# Heavy- and light-chain substitutions against ribosomal protein uL24

## Starting point

The target is the bacterial large ribosomal subunit protein uL24, a component of the ribosome.

Target sequence: MQRIQSGDQVEVTTGKDRGKRGQVMRVIKADRSVVVDGINIVKRHQRPMPPMQPGGIIEMPAPLAESNVMVVCPHCDQATRVGYRILDDGSKGRLCKQCEEIIGQD

The binder is an antibody Fv, with a heavy and a light chain. Residues are numbered sequentially along each chain.

Starting design: VH: EVQLVESGGGLVQPGGSLRLSCAASGYKLHLHKNHWVRQAPGKGLEWVGYNFLNNGETNYNEKFKGRFTISSDKSKNTAYLQMNSLRAEDTAVYYCSRILKPRSFAYWGQGTLVTVSS VL: DIQMTQSPSSLSASVGDRVTITCRASQAINSWLAWYQQKPGKAPKLLIYSASSLLTGVPSRFSGSGSGTDFTLTISSLQPEDFATYYCQETYDETHTFGQGTKVEIK

Predicted complex (target, then binder):
């Protein structure tokens, strides 16, 4: 079971974006990395696409290592380690070690 | 089942004080931020603040600085909003609330009405 | 502080209509926006978080879109139970600012 899933809120633990939070846009399993909205922003030159928009400089999130983020629990709003628990339907859920709620359940 | 129940609202004179209670069940209140949100009659929603017993953190809307204090009691699983130096514009329904998603208020009590009038 | 401006303030609509409500932030807030429904005498009900993610149990006729400063709540086919006041709220920072509300009334 993946510790970090698409749609999670995460907090950056190291580097220039330390302490910033964003939503995981996708998980890149092969690289053990994640793309997080608003985090690890790089500038790119976008080529013109006539007749639409002229080219220009755009900003986009680049992948960052999974080890550099922690999941933010949607229940207690804390960056947290996760445990795992078998749910009533037999599936495995992520347990917030701070507030003991299941992450990803409403 | 998460439930929040406010109480302690009523009529109070300008300059007076009132303490609201929010009894929580279905979760450990001290492990969560305990928010208060208010709504004046016929008006929109306004965030008041929160406290968080887990780390002692408090945060208040600047509008209420110095007049309102949020606290909680772990043993009673209850949060409190102490309101002092009340004004007519503080007349509102006061809700306690808990987030579920990033800063999104998914759990609400029924609200308790505070009326500040002479 | 972030200001949230909703449009329109009110609208009249019939059952079956497509309803669109907009919310504008005074600064970019990425996709960090929530939508609430509130009926008279009741607490607000969270519908959408993170601009477009539907809370479990909310009917699929509700949808949200937008990022940056401009956001939209759409009700694809209005139902009788949807007549209510709708609020947006920035979830970007600790100010928790709400829009002023949009009242959807029966025509």
């Amino acid at each position: 079971m993946q510790r970090i899933q698409s749609g999670d809120q995460v907090e950056v633990t190291t580097g220039k974006d330390r302490g910033k939070r964003g939503q995981v846009m996708r998980v890149i399993k092969a690289d053990r990395s994640v793309v997080v909205d608003g985090i690890n922003i790089v500038k790119r030159h976008q080529r013109p696409m006539p007749p639409m928009q002229p080219g220009g400089i755009i900003e986009m999130p680049a992948p960052l290592a999974e080890s550099n983020v922690m999941v933010v629990c949607p229940h207690c709003d804390q960056a947290t380690r996760v445990g795992y628990r078998i749910l009533d339907d037999g599936s495995k859920g992520r347990l917030c070690k701070q507030c003991e709620e299941i992450i990803g359940q409403d | 089942e998460v439930q929040l129940v406010e109480s302690g609202g009523g009529l109070v004179q300008p300059g007076g004080s009132l303490r609201l209670s929010c009894a929580a069940s279905g979760y450990k209140l001290h492990l969560h931020k305990n928010h208060w949100v208010r709504q004046a009659p016929g008006k929109g929603l306004e965030w008041v603040g929160y406290n968080f017993l887990n780390n002692g953190e408090t945060n208040y809307n600047e509008k209420f600085k110095g007049r309102f204090t949020i606290s909680s009691d772990k043993s009673k699983n209850t949060a409190y909003l102490q309101m002092n130096s009340l004004r007519a514009e503080d007349t509102a329904v006061y809700y306690c609330s808990r987030i579920l998603k990033p800063r999104s208020f998914a759990y609400w009590g029924q609200g308790t009405l505070v009326t500040v009038s002479s | 502080d972030i200001q949230m401006t909703q449009s329109p303030s009110s609208l009249s609509a019939s059952v079956g209509d497509r309803v669109t409500i907009t919310c504008r932030a005074s600064q970019a807030i990425n996709s960090w926006l929530a939508w609430y429904q509130q009926k008279p005498g009741k607490a607000p009900k969270l519908l959408i978080y993170s601009a477009s993610s539907l809370l479990t149990g909310v009917p699929s006729r509700f949808s949200g879109s937008g990022s940056g400063t401009d956001f939209t709540l759409t009700i694809s086919s209005l139902q009788p139970e949807d007549f209510a006041t709708y609020y947006c709220q920035e979830t970007y920072d600790e100010t928790h600012t709400f829009g002023q509300g949009t009242k959807v009334e029966i025509k």

Every structure and verdict here is computed: a score taken from a predicted complex, not a laboratory measurement, decided how each variant ranked.

In the starting model, the heavy chain did most of the work. Lys28, Lys33, Arg98 and Lys101 formed salt bridges with the target's Glu100, Asp77, Glu101 and Asp106. His32 hydrogen-bonded to the backbone of target His75 and packed against His75, Cys76 and Cys99. Phe52 covered Gln78, and Pro102 lay on Gln9. From the light chain, Trp32 rested on Gly22 and Thr56 hydrogen-bonded to Asp106. Two like-charge approaches stood out: heavy Arg103 near target Arg21, and light Glu94 near target Asp77.

## 1. Heavy Y107L + light S50D + light L55F

The heavy Y107L + light S50D + light L55F variant's predicted binding to the target underperformed the running best, so the starting design stayed in place. Heavy Tyr107 (CDR-H3) and light Leu55 (CDR-L2) had only brushed Asp106, and light Ser50 (CDR-L2) had grazed Gln23. The variant could not be placed reliably, so its new contacts are unknown. Such light original contacts do not explain the drop, and the three substitutions cannot be separated.

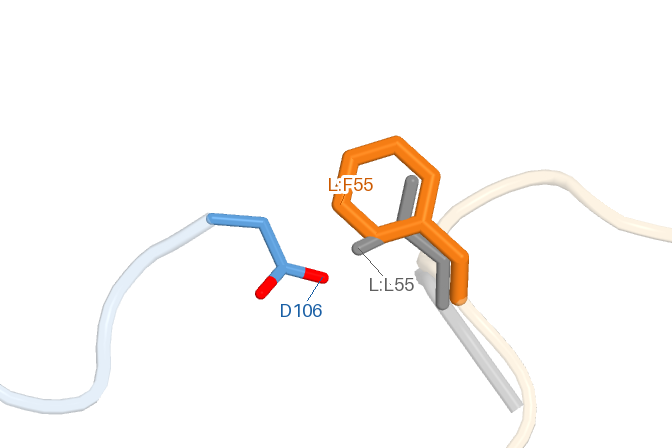
Light L55F beside target Asp106, with the old side chain gray, the new one orange and the target blue, laid onto the earlier design's pose. Only one of the repeated predictions is pictured each time, with dashes for its possible hydrogen bonds; the text goes by what most predictions agree on, which may be fewer bonds.

## 2. Heavy F52L

With heavy F52L in place, predicted binding fell, and the starting design was retained. Phe52, in CDR-H2, had packed against target Gln78. The model gave no dependable position for Leu52. Leucine is smaller and lacks the aromatic ring, so it may have covered Gln78 less well in this setting.

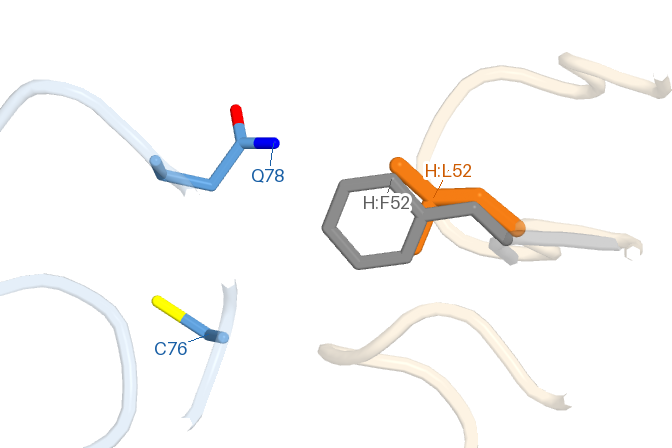
Heavy F52L near target Cys76 and Gln78, laid onto the earlier design's pose.

## 3. Heavy H32D

Tagged heavy H32D, the binder was now predicted to bind the target less readily; the starting design remained the running best. His32 sits in CDR-H1, where it hydrogen-bonded to the backbone of His75 and packed on His75, Cys76 and Cys99. No trustworthy pose showed what Asp32 did instead. A likely problem is its negative charge, close to the target's acidic Glu100 and Glu101.

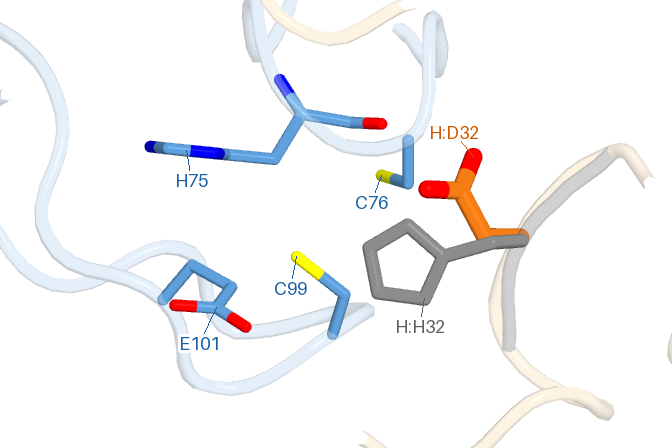
Heavy H32D near target His75, Cys76, Cys99 and Glu101, laid onto the earlier design's pose.

## 4. Heavy Y27L

Predicted binding affinity following heavy Y27L turned out lower, and the substitution was not kept. Tyr27, in CDR-H1, had made only marginal contact with target Glu101, and the placement of Leu27 was too uncertain to interpret. So slight a contact does not account for the loss.

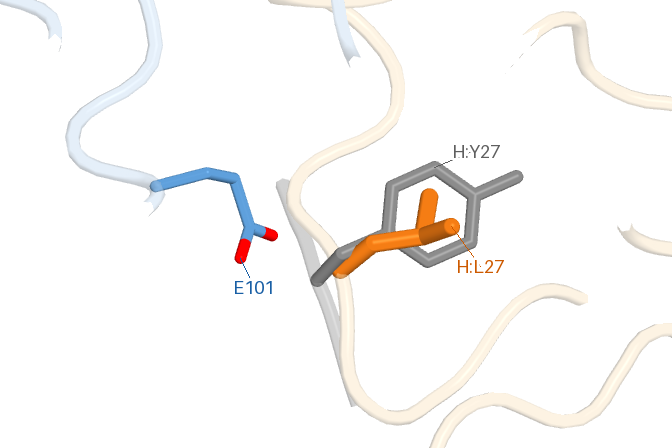
Heavy Y27L near target Glu101, laid onto the earlier design's pose.

## 5. Heavy H32F + heavy N54D + heavy L100M

The heavy H32F + N54D + L100M variant was predicted to bind the target less avidly than the running best, which was still the starting design. His32 had supplied its hydrogen bond and packing around His75; Asn54 (CDR-H2) had skimmed Gln98, and Leu100 (CDR-H3) had packed on Asp106. The replacements had no reliable pose. Phenylalanine cannot replace histidine's side-chain hydrogen bond, which may have contributed, but the trio hides each substitution's share.

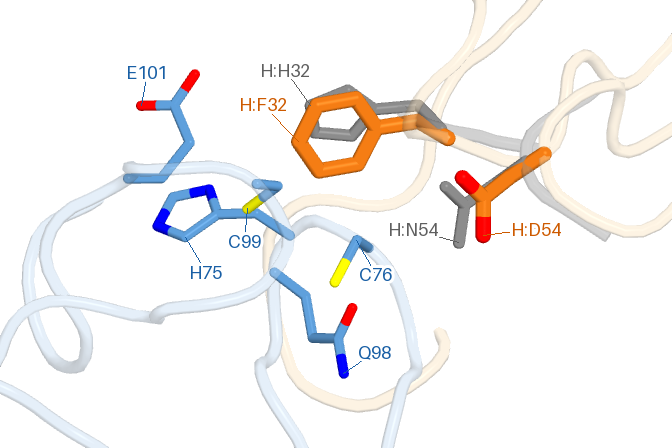
Heavy H32F and N54D near target His75, Cys76, Gln98, Cys99 and Glu101, laid onto the earlier design's pose.

## 6. Heavy H32L + heavy R98Y + heavy P102T

The heavy H32L + R98Y + P102T variant's predicted binding underperformed the running best, and none of the three was carried forward. This set replaced His32 along with two CDR-H3 residues: Arg98, which hydrogen-bonded to His75 and formed a salt bridge with Glu101, and Pro102, which packed on Gln9. The new arrangement could not be modelled with confidence. Losing Arg98's positive charge opposite Glu101 probably hurt, though the individual effects remain tangled.

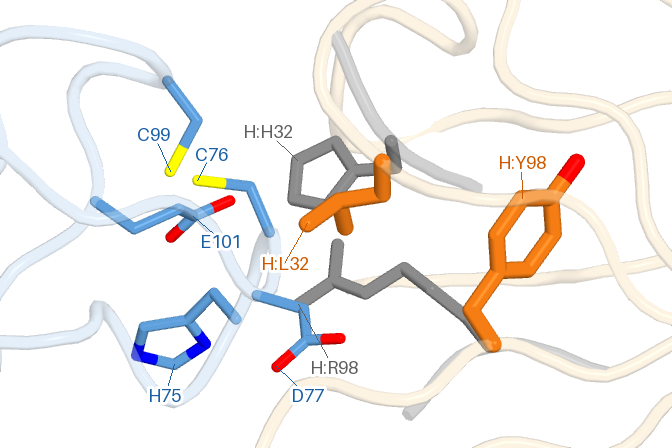
Heavy H32L and R98Y near target His75, Cys76, Asp77, Cys99 and Glu101, laid onto the earlier design's pose.

## 7. Heavy N55K

With heavy N55K in place, predicted binding stayed level, and the starting design was kept. Asn55, in CDR-H2, had lightly touched target Gln78; Lys55 lightly touched both Gln78 and Gln98. Both glutamines are neutral, so lysine's added charge probably found no strong partner there.

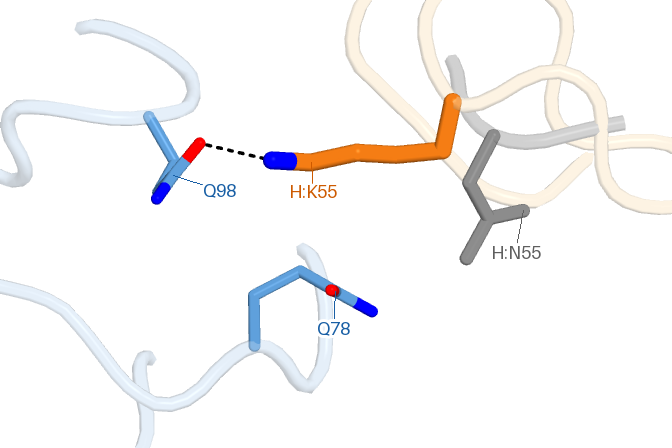
Heavy N55K near target Gln78 and Gln98.

## 8. Heavy H32F

Tagged heavy H32F, the binder was now predicted to bind the target less readily, leaving the starting design as the running best. Here the CDR-H1 substitution stood alone. His32 had combined a hydrogen bond to the His75 backbone with packing on His75, Cys76 and Cys99; Phe32 had no dependable pose. Phenylalanine keeps an aromatic ring but not the hydrogen-bonding ability, which suggests that polarity matters here.

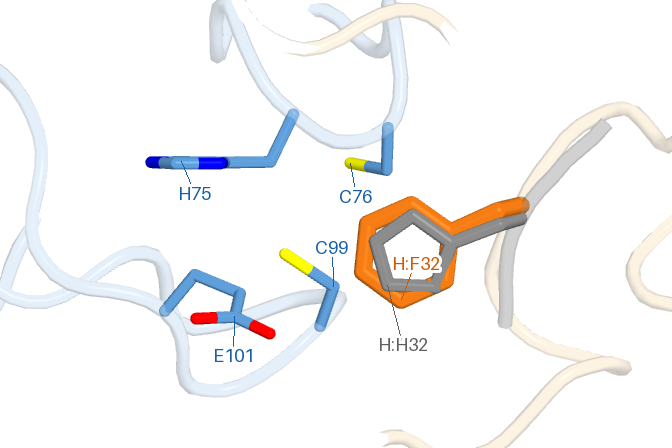
Heavy H32F near target His75, Cys76, Cys99 and Glu101, laid onto the earlier design's pose.

## 9. Heavy L31D + light N30F + light S31P

Predicted binding affinity following heavy L31D + light N30F + light S31P turned out lower, so the starting design stood. Heavy Leu31 (CDR-H1) had packed on target Cys99, while light Asn30 and Ser31 (CDR-L1) had only grazed Asp37, with Asn30 also reaching Gly38. The new contacts could not be resolved. Asp31 would put a negative charge near Glu100, a plausible penalty, but not one this combination isolates.

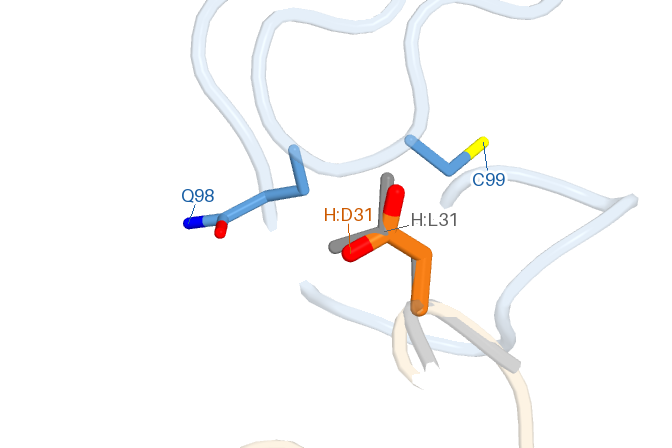
Heavy L31D near target Gln98 and Cys99, laid onto the earlier design's pose.

## 10. Light W32K

The light W32K variant was predicted to bind the target less avidly than the running best, and Trp32 was retained. This CDR-L1 tryptophan had packed on target Gly22. Lys32 had no clear pose, but it would exchange a broad aromatic surface for a positive charge near target Arg21, a likely poor trade.

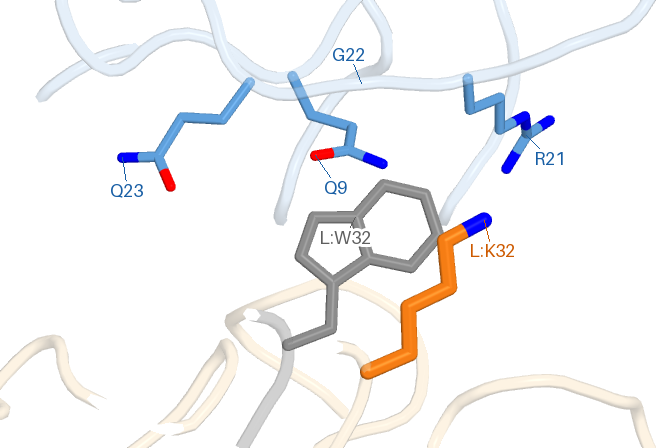
Light W32K near target Gln9, Arg21, Gly22 and Gln23.

## 11. Heavy Y107S

The heavy Y107S variant's predicted binding underperformed the running best, again the starting design. Tyr107, late in CDR-H3, had made only a glancing contact with Asp106, and Ser107 could not be placed securely. The contacts offer no clear reason for the loss.

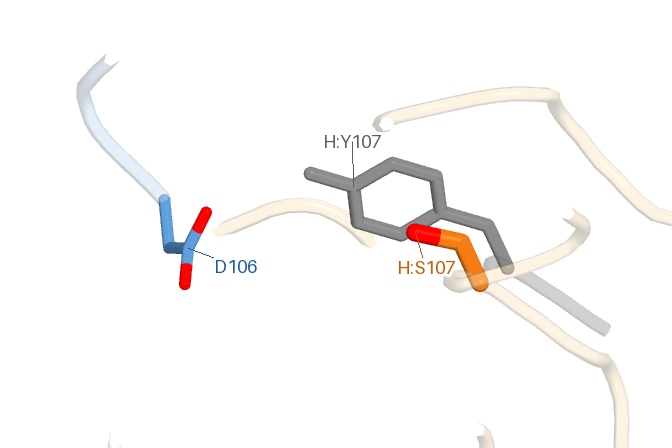
Heavy Y107S near target Asp106.

## 12. Heavy F52L + heavy P102Y + light N30S

With heavy F52L + heavy P102Y + light N30S in place, predicted binding rose by a large margin. All three substitutions were carried forward in a new running best.

Leu52 still packed on Gln78, and light Ser30 still brushed Asp37 but no longer Gly38. Pro102 had touched only Gln9; Tyr102 packed on Gln9, Val72 and Pro74, hydrogen-bonded to the Gln9 backbone, and paired backbone to backbone with Pro74. Elsewhere, Leu31 gained packing on Glu100, Ile99 on Cys76 and Arg103 on Asp77, while His32 lost its packing on Cys76 and Arg98 its hydrogen bond to His75. Tyrosine's larger, polar aromatic side chain plausibly helped, but the gain belongs to the trio.

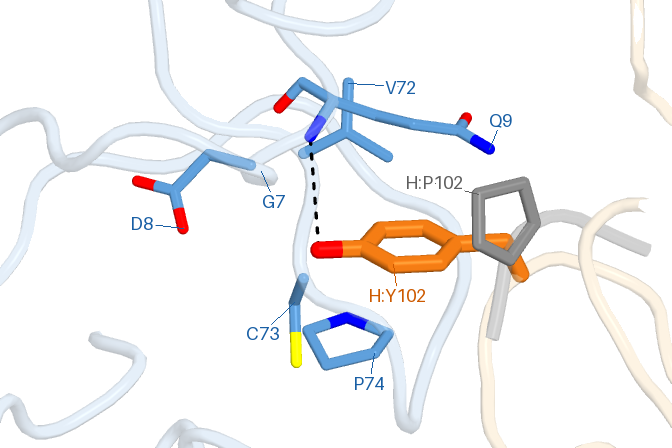
Heavy P102Y near target Gly7, Asp8, Gln9, Val72, Cys73 and Pro74.

## 13. Heavy H32K + heavy L100R + heavy Y102R

Tagged heavy H32K + L100R + Y102R, the binder was now predicted to bind the target far less readily, and variant 12 remained the running best. In that design, His32 packed on His75 and Cys99, Leu100 grazed Pro74 and His75, and Tyr102 held its contacts around Gln9, Val72 and Pro74. No reliable pose emerged for the replacements. Removing two aromatic side chains while adding positive charge may have been costly, but the shares cannot be assigned.

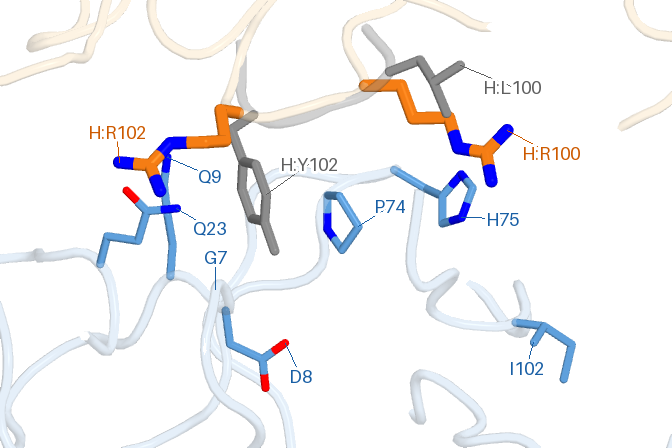
Heavy Y102R and L100R near target Gly7, Asp8, Gln9, Gln23, Pro74, His75 and Ile102, laid onto the earlier design's pose.

## 14. Heavy H32F + heavy K101S + light W32N

Predicted binding affinity following heavy H32F + heavy K101S + light W32N turned out lower, so variant 12 was kept. Phe32 packed on His75 and Cys99 as His32 had, and added Cys76. Ser101 paired with the Pro74 backbone through its own backbone, but lost Lys101's salt bridge with Asp106. Light Asn32 merely touched Gln9, where Trp32 had packed on Gln9, Arg21 and Gly22. Arg98's salt bridge with Glu101 also disappeared. The lost charge pairing and aromatic surface probably outweighed the gains, although no single substitution can be blamed.

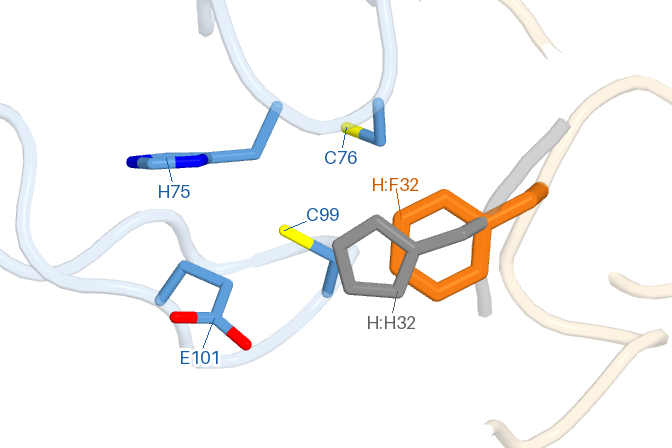
Heavy H32F near target His75, Cys76, Cys99 and Glu101.

## 15. Heavy K101Y

The heavy K101Y variant was predicted to bind the target less avidly than the running best, still variant 12. Lys101, in CDR-H3, had formed a salt bridge with Asp106. Tyr101 packed on Asp106 and gained backbone pairing with Pro74, while Ile99 lost its packing on Cys76 and Tyr102 its hydrogen bond to the Gln9 backbone. Tyrosine's lack of positive charge opposite Asp106 is a likely reason for the drop.

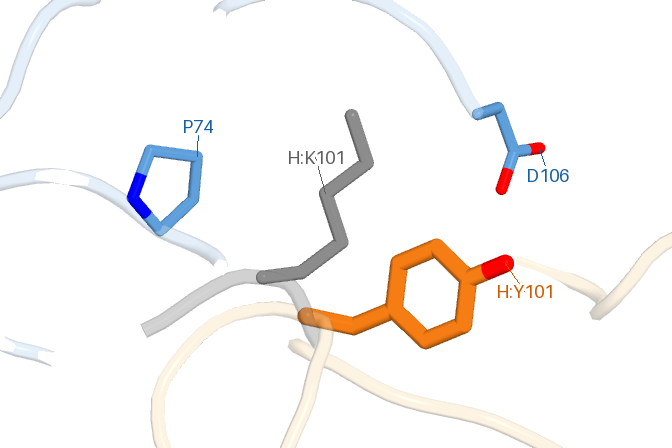
Heavy K101Y near target Pro74 and Asp106.

## 16. Heavy L100E

The heavy L100E variant's predicted binding outperformed the running best, and the substitution was carried forward. Leu100, in CDR-H3, had only skimmed Pro74 and His75. Glu100 hydrogen-bonded to His75 and packed on it, despite sitting near the like-charged Glu101 of the target. His32 regained packing on Cys76, Lys33 gained a hydrogen bond to the Asp77 backbone, and Tyr102 added Cys73; Ile99 lost its packing on His75. A polar, acidic side chain probably suits His75 better than leucine does.

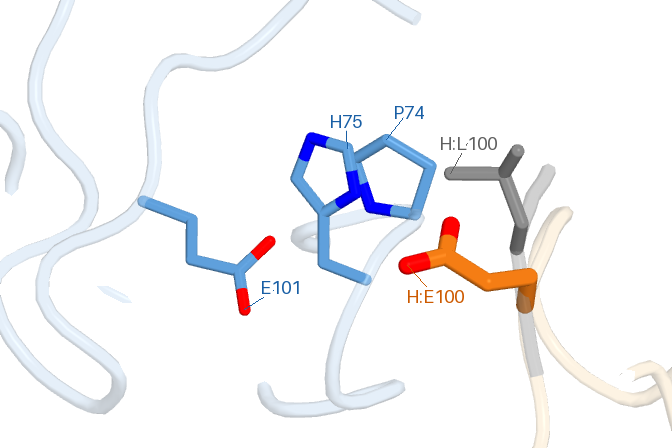
Heavy L100E near target Pro74, His75 and Glu101.

## The best design

Variant 16 finished as the overall best, predicted to bind far better than the starting design. It carries heavy F52L, L100E and P102Y, plus light N30S.

Final design: VH: EVQLVESGGGLVQPGGSLRLSCAASGYKLHLHKNHWVRQAPGKGLEWVGYNLLNNGETNYNEKFKGRFTISSDKSKNTAYLQMNSLRAEDTAVYYCSRIEKYRSFAYWGQGTLVTVSS VL: DIQMTQSPSSLSASVGDRVTITCRASQAISSWLAWYQQKPGKAPKLLIYSASSLLTGVPSRFSGSGSGTDFTLTISSLQPEDFATYYCQETYDETHTFGQGTKVEIK

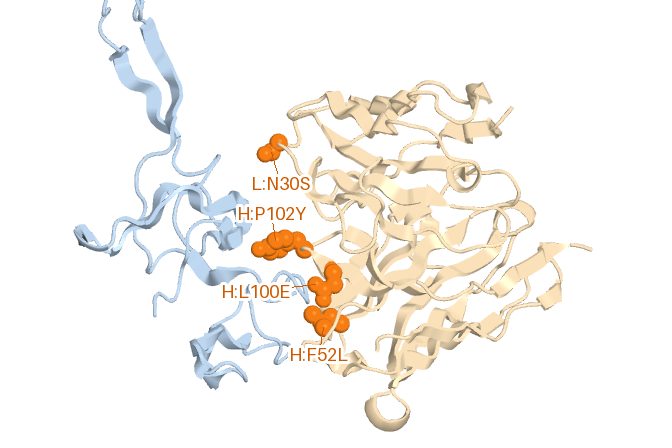
The whole final complex, with the target pale blue, the binder pale orange and the side chains that differ from the start shown as orange spheres.

## What this target wants from a binder

The predictions favor a heavy chain that brings positive charge to the target's acidic patches. In the final model, Lys28 met Glu100, Lys33 and Arg103 met Asp77, Arg98 met Glu101, and Lys101 met Asp106. Only Lys101 was tested alone, where tyrosine fared worse; the evidence for Arg98 comes from a combination.

Heavy position 32 favors histidine, which can both pack and hydrogen-bond. Phenylalanine and aspartate each fared worse alone, while leucine and lysine appeared only in losing combinations. Position 100 favors glutamate over leucine for its contact with His75. At position 102, tyrosine looks promising across Gln9, Val72, Cys73 and Pro74, though it arrived with two other substitutions. Leucine at position 52 was unfavorable alone in the starting design, yet part of that successful trio, so its value seems to depend on context.

On the light chain, Trp32 is best kept as a broad aromatic contact; lysine there was unfavorable alone. Heavy Tyr27 and Tyr107 also merit keeping, even though their slight contacts do not explain why. Heavy position 55 tolerated lysine without benefit.

The predictions advise against placing acid at heavy position 32, and more tentatively at 31, near Glu100 and Glu101. They also advise against giving up the lysine opposite Asp106. Glu100 of the heavy chain shows that an acid can still fit when it has a partner such as His75.